Biochemist: The target is the phage XkdN-like protein: MTIKKEYNVNDFLAENVKQERLTKEIKITGYKEPFVIQSITSEEFDQLQKQATSRMISKKTYQEVEKSDSNKFTDLLIEKSVVVPNLHDEKLQKSWGCIAEPAKMLRKMIAKAGEYGDLLEAISEISGFDADKLSNFVEIAKN

The starting minibinder is: SSWALKAMIFNAYLLIGIANRYIEEAEESEDGDEEEIAELRAIIEIAEEALEILQEIQREEDQ

Computed backbone of the complex, before any changes:
């Protein structure tokens, strides 16, 4: 019987493994402190996509089909990824007139579309979803 | 589903969201370029069609 003495299964137990997220600071015009985003996992992507997907009746077949809501996906992504500022802080939400609407609040807080885009691109990059870079899509759209 | 497929779907969502934000900015401006807005809307339509195709592929892979 051959057992490697270098191996200790205790090093891989869930309670002994600290899994940390990647984070990134993003400077946004008008704020003294940077925004901070965190990476999302593949499992979280699945959850967000499922939450953004609804059922509707096909006019063609009268059967239920699934349809994705891209705006809802982006809102959920922002709520999951943005850790500073805390978009669920009630004082912050009241200040922006966005009670219980954290993603809408963020869109108001970041007035420049380009900086909103930079934030979303950064989330994609640190989460490892940049196989086809978003900047390539944007450049194609300009042409 | 494969990681590459998820990455393409994720970035399609982001492209649509970013394009919509540019449209909102342009529509709020008195100097907004209607031709640019029309181009962004056309890009969104193409991206939404691509997203539907990618998600159909994803559903077939997840069987």
């Amino acid at each position: 019987m051959t057992i490697k003495k270098e191996y200790n299964v205790n090093d891989f137990l869930a309670e002994n493994v600290k899994q940390e997220r990647l984070t990134k600071e993003i400077k946004i015009t008008g704020y003294k402190e940077p925004f901070v985003i965190q990476s999302i996992t593949s499992e979280e992507f699945d959850q967000l996509q499922k939450q953004a997907t609804s059922r509707m009746i096909s006019k063609k077949t009268y059967q239920e089909v699934e349809k994705s809501d891209s705006n809802k996906f982006t809102d959920l992504l922002i709520e999951k990824s943005v850790v500073v500022p805390n978009l669920h802080d009630e004082k912050l939400q009241k200040s922006w007139g966005c009670i219980a609407e954290p993603a809408k609040m963020l869109r108001k807080m970041i007035a420049k579309a380009g900086e909103y885009g930079d934030l979303l691109e950064a989330i994609s990059e640190i989460s490892g979803f940049d196989a086809d870079k978003l900047s390539n899509f944007v450049e194609i759209a300009k042409n | 589903s494969s990681w590459a497929l998820k990455a393409m779907i994720f970035n399609a969502y982001l492209l649509i969201g970013i394009a919509n934000r540019y449209i909102e900015e342009a529509e709020e401006s008195e100097d907004g370029d209607e031709e640019e807005i029309a181009e962004l809307r056309a890009i969104i339509e193409i991206a939404e069609e691509a997203l539907e195709i990618l998600q159909e592929i994803q559903r077939e892979e997840d069987q």

Structural biologist: All structures and binding effects here are computed estimates, untested by experiment.

Biochemist: In the binder's first helix, Met8 has no steady contact, Phe10 lies against target Phe45, Phe73, Leu77, Ser124 and Phe129, and Tyr13 hydrogen-bonds to target Ser68. Assume Met8→Tyr, Phe10→Trp and Tyr13→Val are introduced. Is binding predicted to drop?

Structural biologist: Yes, it's predicted to drop. Tyr8 reaches target Leu134, but Trp10 loses target Phe73 and Val13 loses the hydrogen bond. Tryptophan may fit this hydrophobic patch poorly.

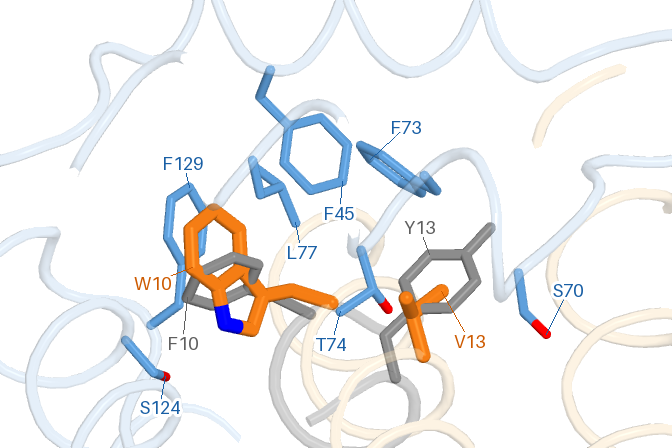
Phe10→Trp and Tyr13→Val near target Phe45 and Phe73, with old side chains gray, new ones orange and target residues blue. These views use one predicted model apiece and draw its polar contacts as dashes; the text follows the consensus of the predictions, so the two can differ.

Biochemist: Ala7 touches target Phe129, Gly17 grazes target Thr74, and Ile18 meets target Leu120. Is Ala7→Trp, Gly17→Tyr and Ile18→Tyr better, worse or the same as the parent sequence?

Structural biologist: Far worse, by prediction, with no reliable binding arrangement. Three bulky rings may overcrowd this face.

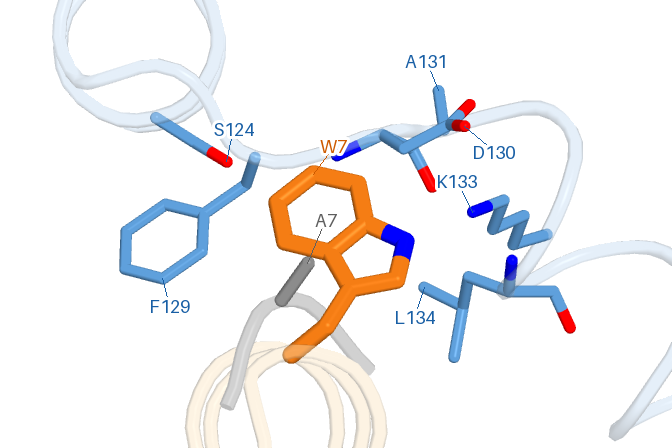
Ala7→Trp near target Phe129 and Asp130.

Biochemist: Ile9 and Phe10 share target Phe45, Tyr22 meets target Ala113, and second-helix Leu51 brushes target Ser70. Is a variant with Ile9→Val, Phe10→Ala, Tyr22→Thr and Leu51→Tyr worse?

Structural biologist: Yes, predicted binding is far worse. The binder cannot be placed confidently; perhaps alanine leaves the hydrophobic patch unfilled.

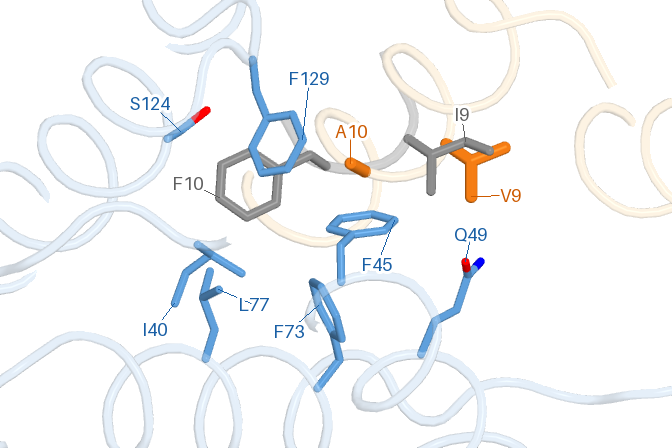
Phe10→Ala and Ile9→Val near target Phe45 and Phe73.

Biochemist: Trp3, Phe10 and Asn11 contact target Phe129, and Tyr13 touches target Phe73. Will binding be less tight after Trp3→Ser, Phe10→Lys, Asn11→Tyr and Tyr13→Asn?

Structural biologist: Yes, far less tight in the prediction, and no trustworthy complex emerges. Losing three aromatics and putting charge into a greasy patch is plausibly costly.

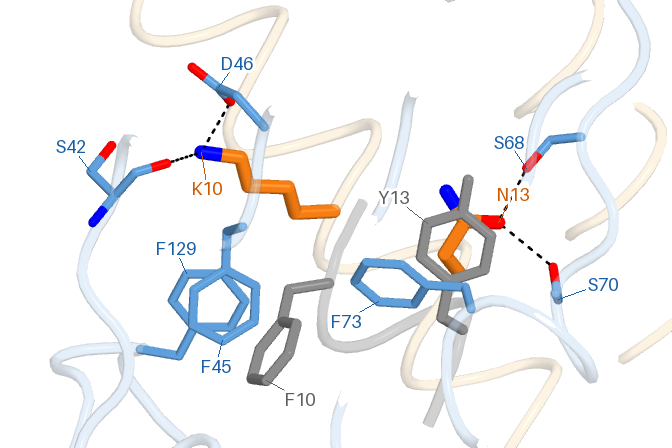
Phe10→Lys and Tyr13→Asn near target Phe45, Ser68 and Phe73.

Biochemist: Leu15 touches target Phe137, Asn20 hydrogen-bonds to target Asn71, and Leu51 is peripheral. Do Leu15→Ile, Asn20→His and Leu51→Ile damage the interface?

Structural biologist: No, binding is expected to hold. His20 retains the bond, while Ile15 slips off target Phe137. Small gains and losses seem to cancel, and the parent sequence stays.

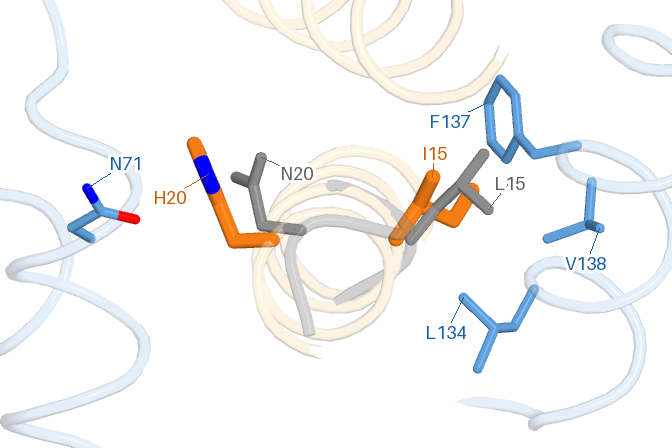
Asn20→His and Leu15→Ile near target Asn71 and Phe137.

Biochemist: Met8 and Ile43 lack steady contacts; Tyr13 and Leu15 meet target Ser68 and Phe137, respectively. Would dropping Met8→Tyr, Tyr13→Phe, Leu15→Pro and Ile43→Val mean missing a better binder?

Structural biologist: No, drop them; predicted binding declines. Phe13 still packs, without its hydrogen bond, but Pro15 loses contact and may distort the helix.

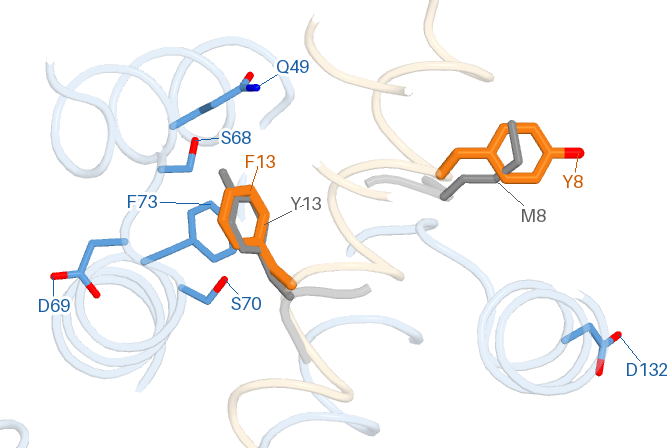
Tyr13→Phe and Met8→Tyr with target Ser68, Phe73 and Asp132.

Biochemist: Phe10 fills the hydrophobic patch, Ile16 touches target Ser70, and Gln58 hydrogen-bonds to target Gln49. Assume Phe10→Thr, Ile16→Ala and Gln58→Arg. Is binding predicted to drop?

Structural biologist: Yes, it's predicted to drop sharply. Arg58 adds a salt bridge to target Asp46, but Thr10 loses target Phe73, Leu77 and Ser124, which probably matters more.

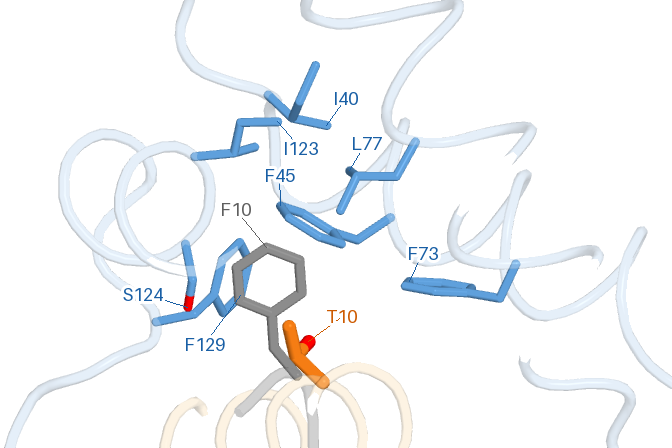
Phe10→Thr near target Phe45, Phe73 and Leu77.

Biochemist: Tyr22 rests on target Ala113 and Gly114, and Gln55 hydrogen-bonds to target Ser68. Is Phe10→Thr with Tyr22→Ile and Gln55→Leu better, worse or the same?

Structural biologist: Far worse, as modelled. Ile22 shifts to target Phe137 and Ala141, and Leu55 to target Gln49. Small, polar Thr10 again covers less of the patch, making it the common suspect in both steps.

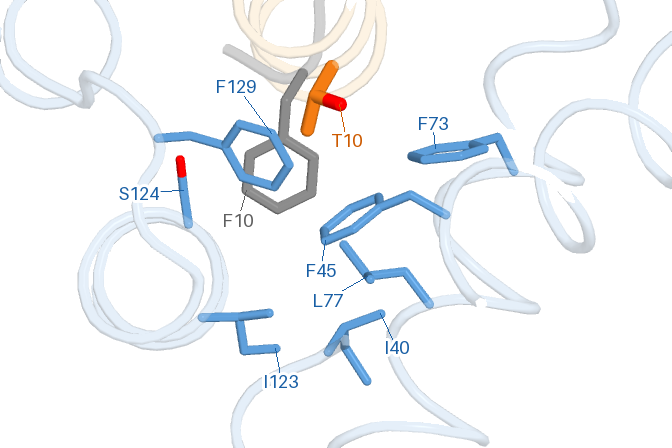
Phe10→Thr near target Phe73, Ser124 and Phe129.

Biochemist: Tyr13 hydrogen-bonds to target Ser68, Asn20 to target Asn71, and Arg21 to the target backbone at Arg107, Ile110 and Ala111. Is a variant with Tyr13→Phe, Asn20→Gln and Arg21→Ala worse?

Structural biologist: No, it's predicted to be better, and becomes the parent sequence. Those bonds vanish, while Phe13 packs against target Ser68, Ser70 and Phe73, and binder Glu24 gains a salt bridge to target Arg107. That bridge may help, but the contacts don't fully explain the gain.

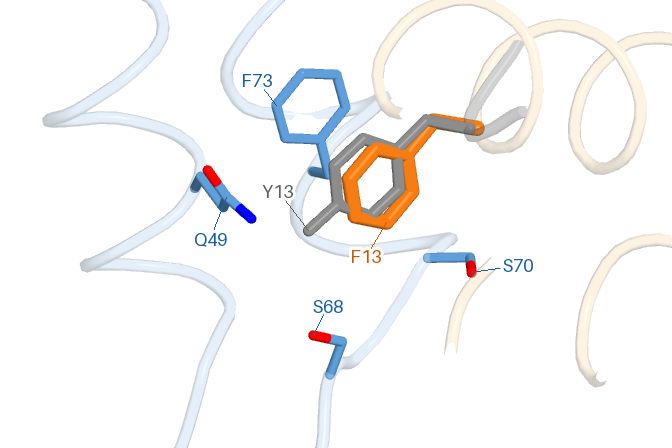
Tyr13→Phe near target Ser68, Ser70 and Phe73.

Biochemist: Ala7 touches target Phe129, Gly17 skims target Thr74, and Ala21 meets target Ala113 and Tyr116. Will the target be bound less tightly after Ala7→Ser, Gly17→Pro and Ala21→Lys?

Structural biologist: No, more tightly, by prediction, so these edits carry forward. Pro17 sits against target Thr74, and its backbone hydrogen-bonds to target Arg107. Lys21 restores the backbone bonds arginine made. Either could contribute.

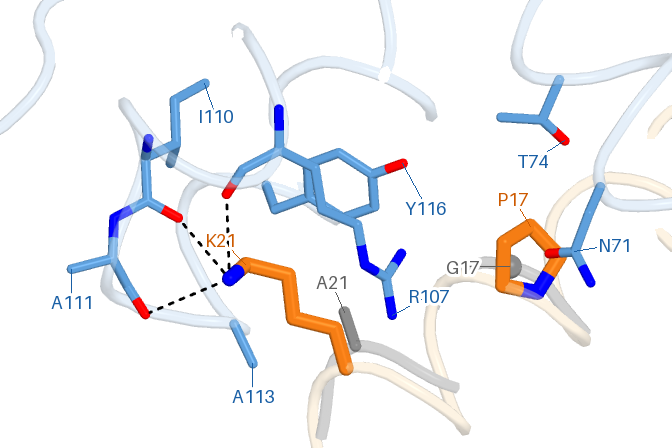
Ala21→Lys and Gly17→Pro near target Thr74, Arg107 and Tyr116.

Biochemist: Asn11 and Glu25 hydrogen-bond to the target backbone, Leu14 touches target Leu77 and Leu120, and Leu51 remains peripheral. Do Asn11→Asp, Leu14→Arg, Glu25→Ala and Leu51→Arg damage the interface?

Structural biologist: Yes, predicted binding suffers badly, with no dependable placement. Burying arginine among leucines is a likely cause.

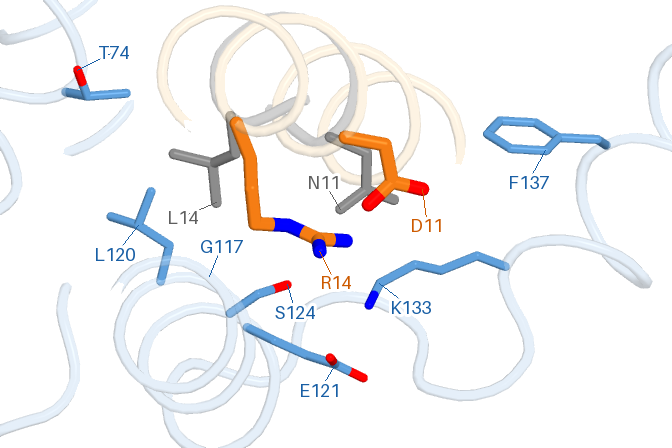
Asn11→Asp and Leu14→Arg near target Leu120 and Ser124.

Biochemist: Trp3, Ser7 and Phe10 surround target Phe129, and Lys21 bonds to the target backbone. I'm tempted to drop Trp3→Phe, Ser7→Ile, Phe10→Leu and Lys21→Met. Would I miss a better binder?

Structural biologist: No, computed binding declines steeply. Leu10 loses target Ile40 and Leu77, Met21 cannot make lysine's hydrogen bonds, and binder Pro17 and Glu24 lose their bonds to target Arg107. These losses may add up.

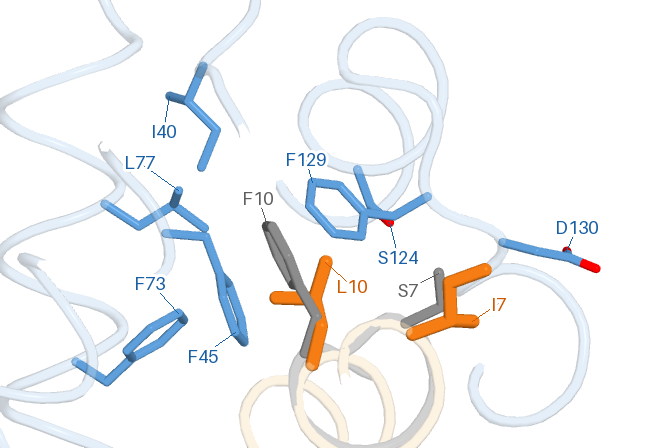
Phe10→Leu and Ser7→Ile near target Phe45 and Phe129.

Biochemist: Phe13 touches target Gln49, Ser68, Ser70 and Phe73, Leu40 meets target Val138, and Gln55 bonds to target Ser68. Assume Phe13→Val, Leu40→Arg and Gln55→Ala. Is binding predicted to drop?

Structural biologist: No, it's predicted to stay level, and the parent sequence stands. Val13 keeps target Ser70 and Phe73, while Arg40 and Ala55 disengage, suggesting those second-helix contacts are dispensable.

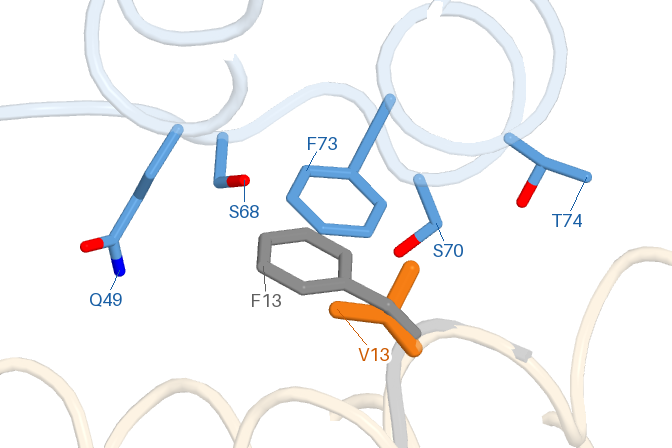
Phe13→Val near target Ser70 and Phe73.

Biochemist: Trp3 bonds to target Gly128, Phe10 occupies the patch, and Tyr22 and Glu36 touch target Lys142. Is Trp3→Met, Phe10→Met, Tyr22→Phe and Glu36→Arg better, worse or the same?

Structural biologist: Better, as predicted, giving a new parent sequence. Met10 keeps target Phe45, Phe73 and Phe129, Phe22 touches target Ala141, and Arg36 bonds to that residue's backbone. Binder Leu14 gains target Phe73, Thr74 and Leu134. Flexible methionine may let the helix settle, though no edit is isolated.

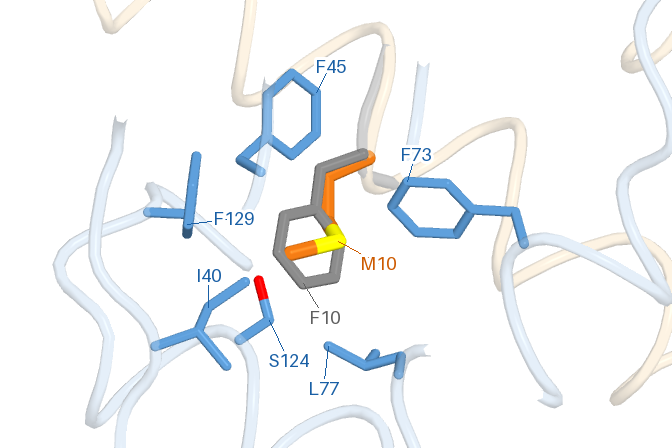
Phe10→Met near target Phe45, Phe73 and Phe129.

Biochemist: Phe13 lies against target Ser68, while Lys21 and Arg36 bond to the target backbone. Is a variant with Phe13→Tyr, Lys21→Arg and Arg36→Glu worse?

Structural biologist: No, it's predicted to be equivalent, and isn't adopted. Tyr13 hydrogen-bonds to target Ser68, perhaps offsetting the loss of binder Arg36's bond and Glu24's salt bridge.

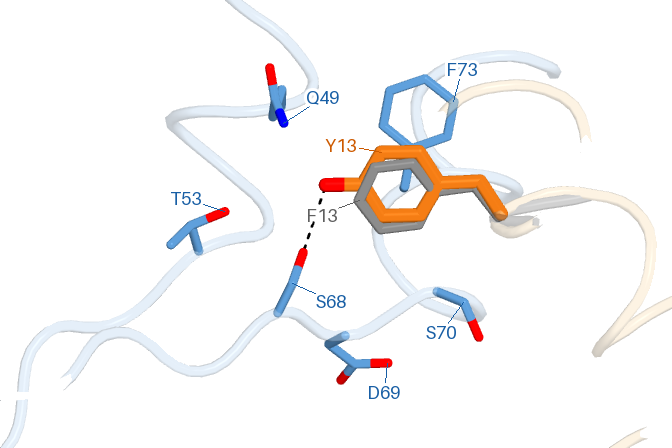
Phe13→Tyr near target Gln49 and Ser68.

Biochemist: Asn11, Lys21 and Glu25 all hydrogen-bond to the target backbone, and Phe22 covers target Ala113 and Gly114. Will binding be less tight after Asn11→Val, Lys21→Ile, Phe22→Glu and Glu25→Leu?

Structural biologist: Yes, far less tight in the model. Val11 adds packing, but those hydrogen bonds disappear and Glu22 leaves both residues. Extra grease apparently cannot replace them.

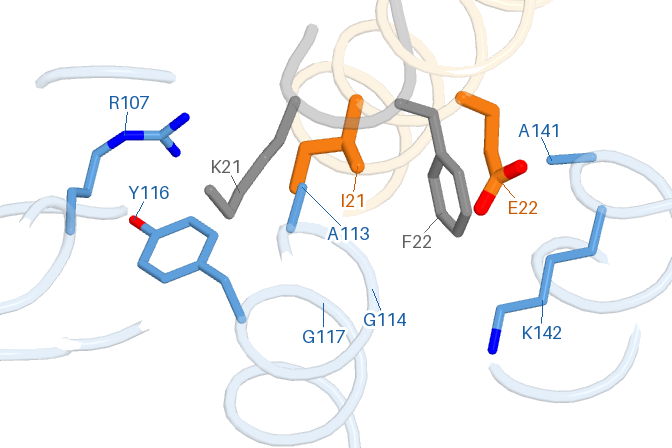
Lys21→Ile and Phe22→Glu near target Arg107, Ala113 and Lys142.

Biochemist: Leu15 touches target Phe137, Ile16 meets target Ser70, and Gln20 grazes target Asn71. Do Leu15→Met, Ile16→Lys and Gln20→Arg damage the interface?

Structural biologist: No, modelled binding holds, leaving the parent sequence unchanged. Met15 and Lys16 keep those contacts, and Arg20 hydrogen-bonds to target Asn71. These positions seem tolerant of long side chains.

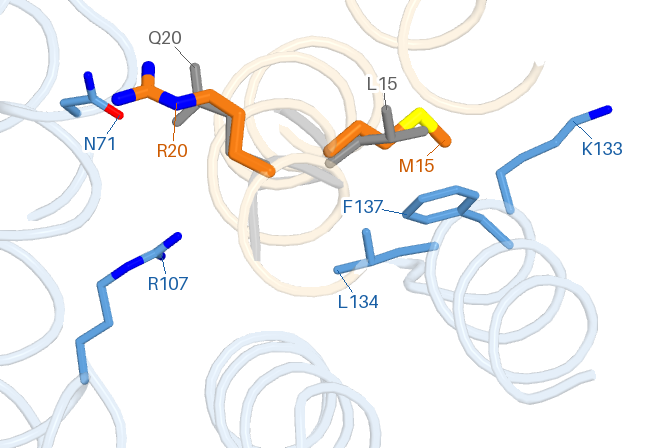
Leu15→Met and Gln20→Arg near target Phe137 and Asn71.

Biochemist: Ser7, Arg36 and Gln58 hydrogen-bond to target Asp130, Ala141 and Gln49, respectively, and Ile16 touches target Ser70. Would dropping Ser7→Lys, Ile16→Thr, Arg36→Phe and Gln58→Asn mean missing a better binder?

Structural biologist: No, drop them; predicted binding declines. Those bonds go, and binder Leu14 loses target Phe73, Thr74 and Leu77, which together probably explains it.

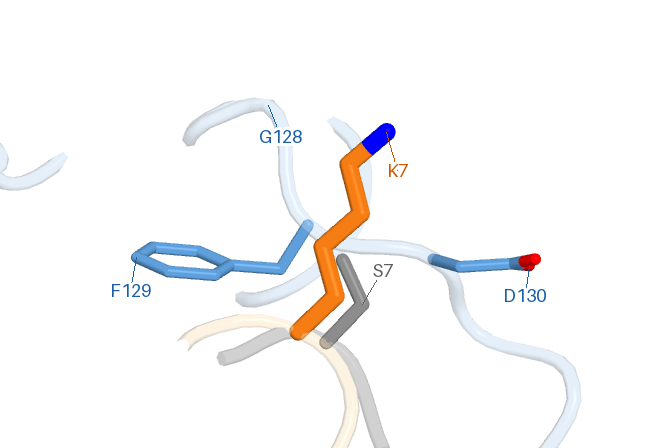
Ser7→Lys near target Phe129 and Asp130.

Biochemist: Which design comes out best?

Structural biologist: The one from the step introducing Met10, predicted to bind far better than the start: SSMALKSMIMNAFLLIPIAQKFIEEAEESEDGDEERIAELRAIIEIAEEALEILQEIQREEDQ

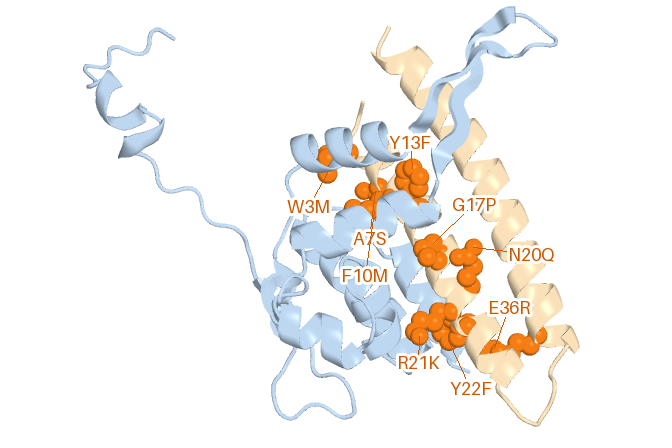
The final complex, with the target pale blue, the binder pale orange and changed side chains as orange spheres.

Biochemist: What does this target want from a binder?

Structural biologist: The edits come in groups, so individual roles are inferred. The predictions favor a hydrophobic first-helix face: methionine or phenylalanine at binder position 10, against target Phe45, Phe73 and Phe129, supported by binder Leu14 and Ile18. Position 13 carries phenylalanine but can tolerate tyrosine or valine.

They also favor compact binder residues at 7 and 17, serine and proline in the best design, and an aromatic at 22. Binder Asn11, Lys21, Glu25 and Arg36 supply hydrogen bonds to the target backbone, and binder Glu24 pairs with target Arg107.

They disfavor small or charged residues at 10, charge at 14, bulk at 7 and 17, proline at 15, and stripping several polar anchors for hydrophobic side chains. Even leucine and tryptophan at 10 appear only in poorer designs, so shape seems to matter alongside hydrophobicity.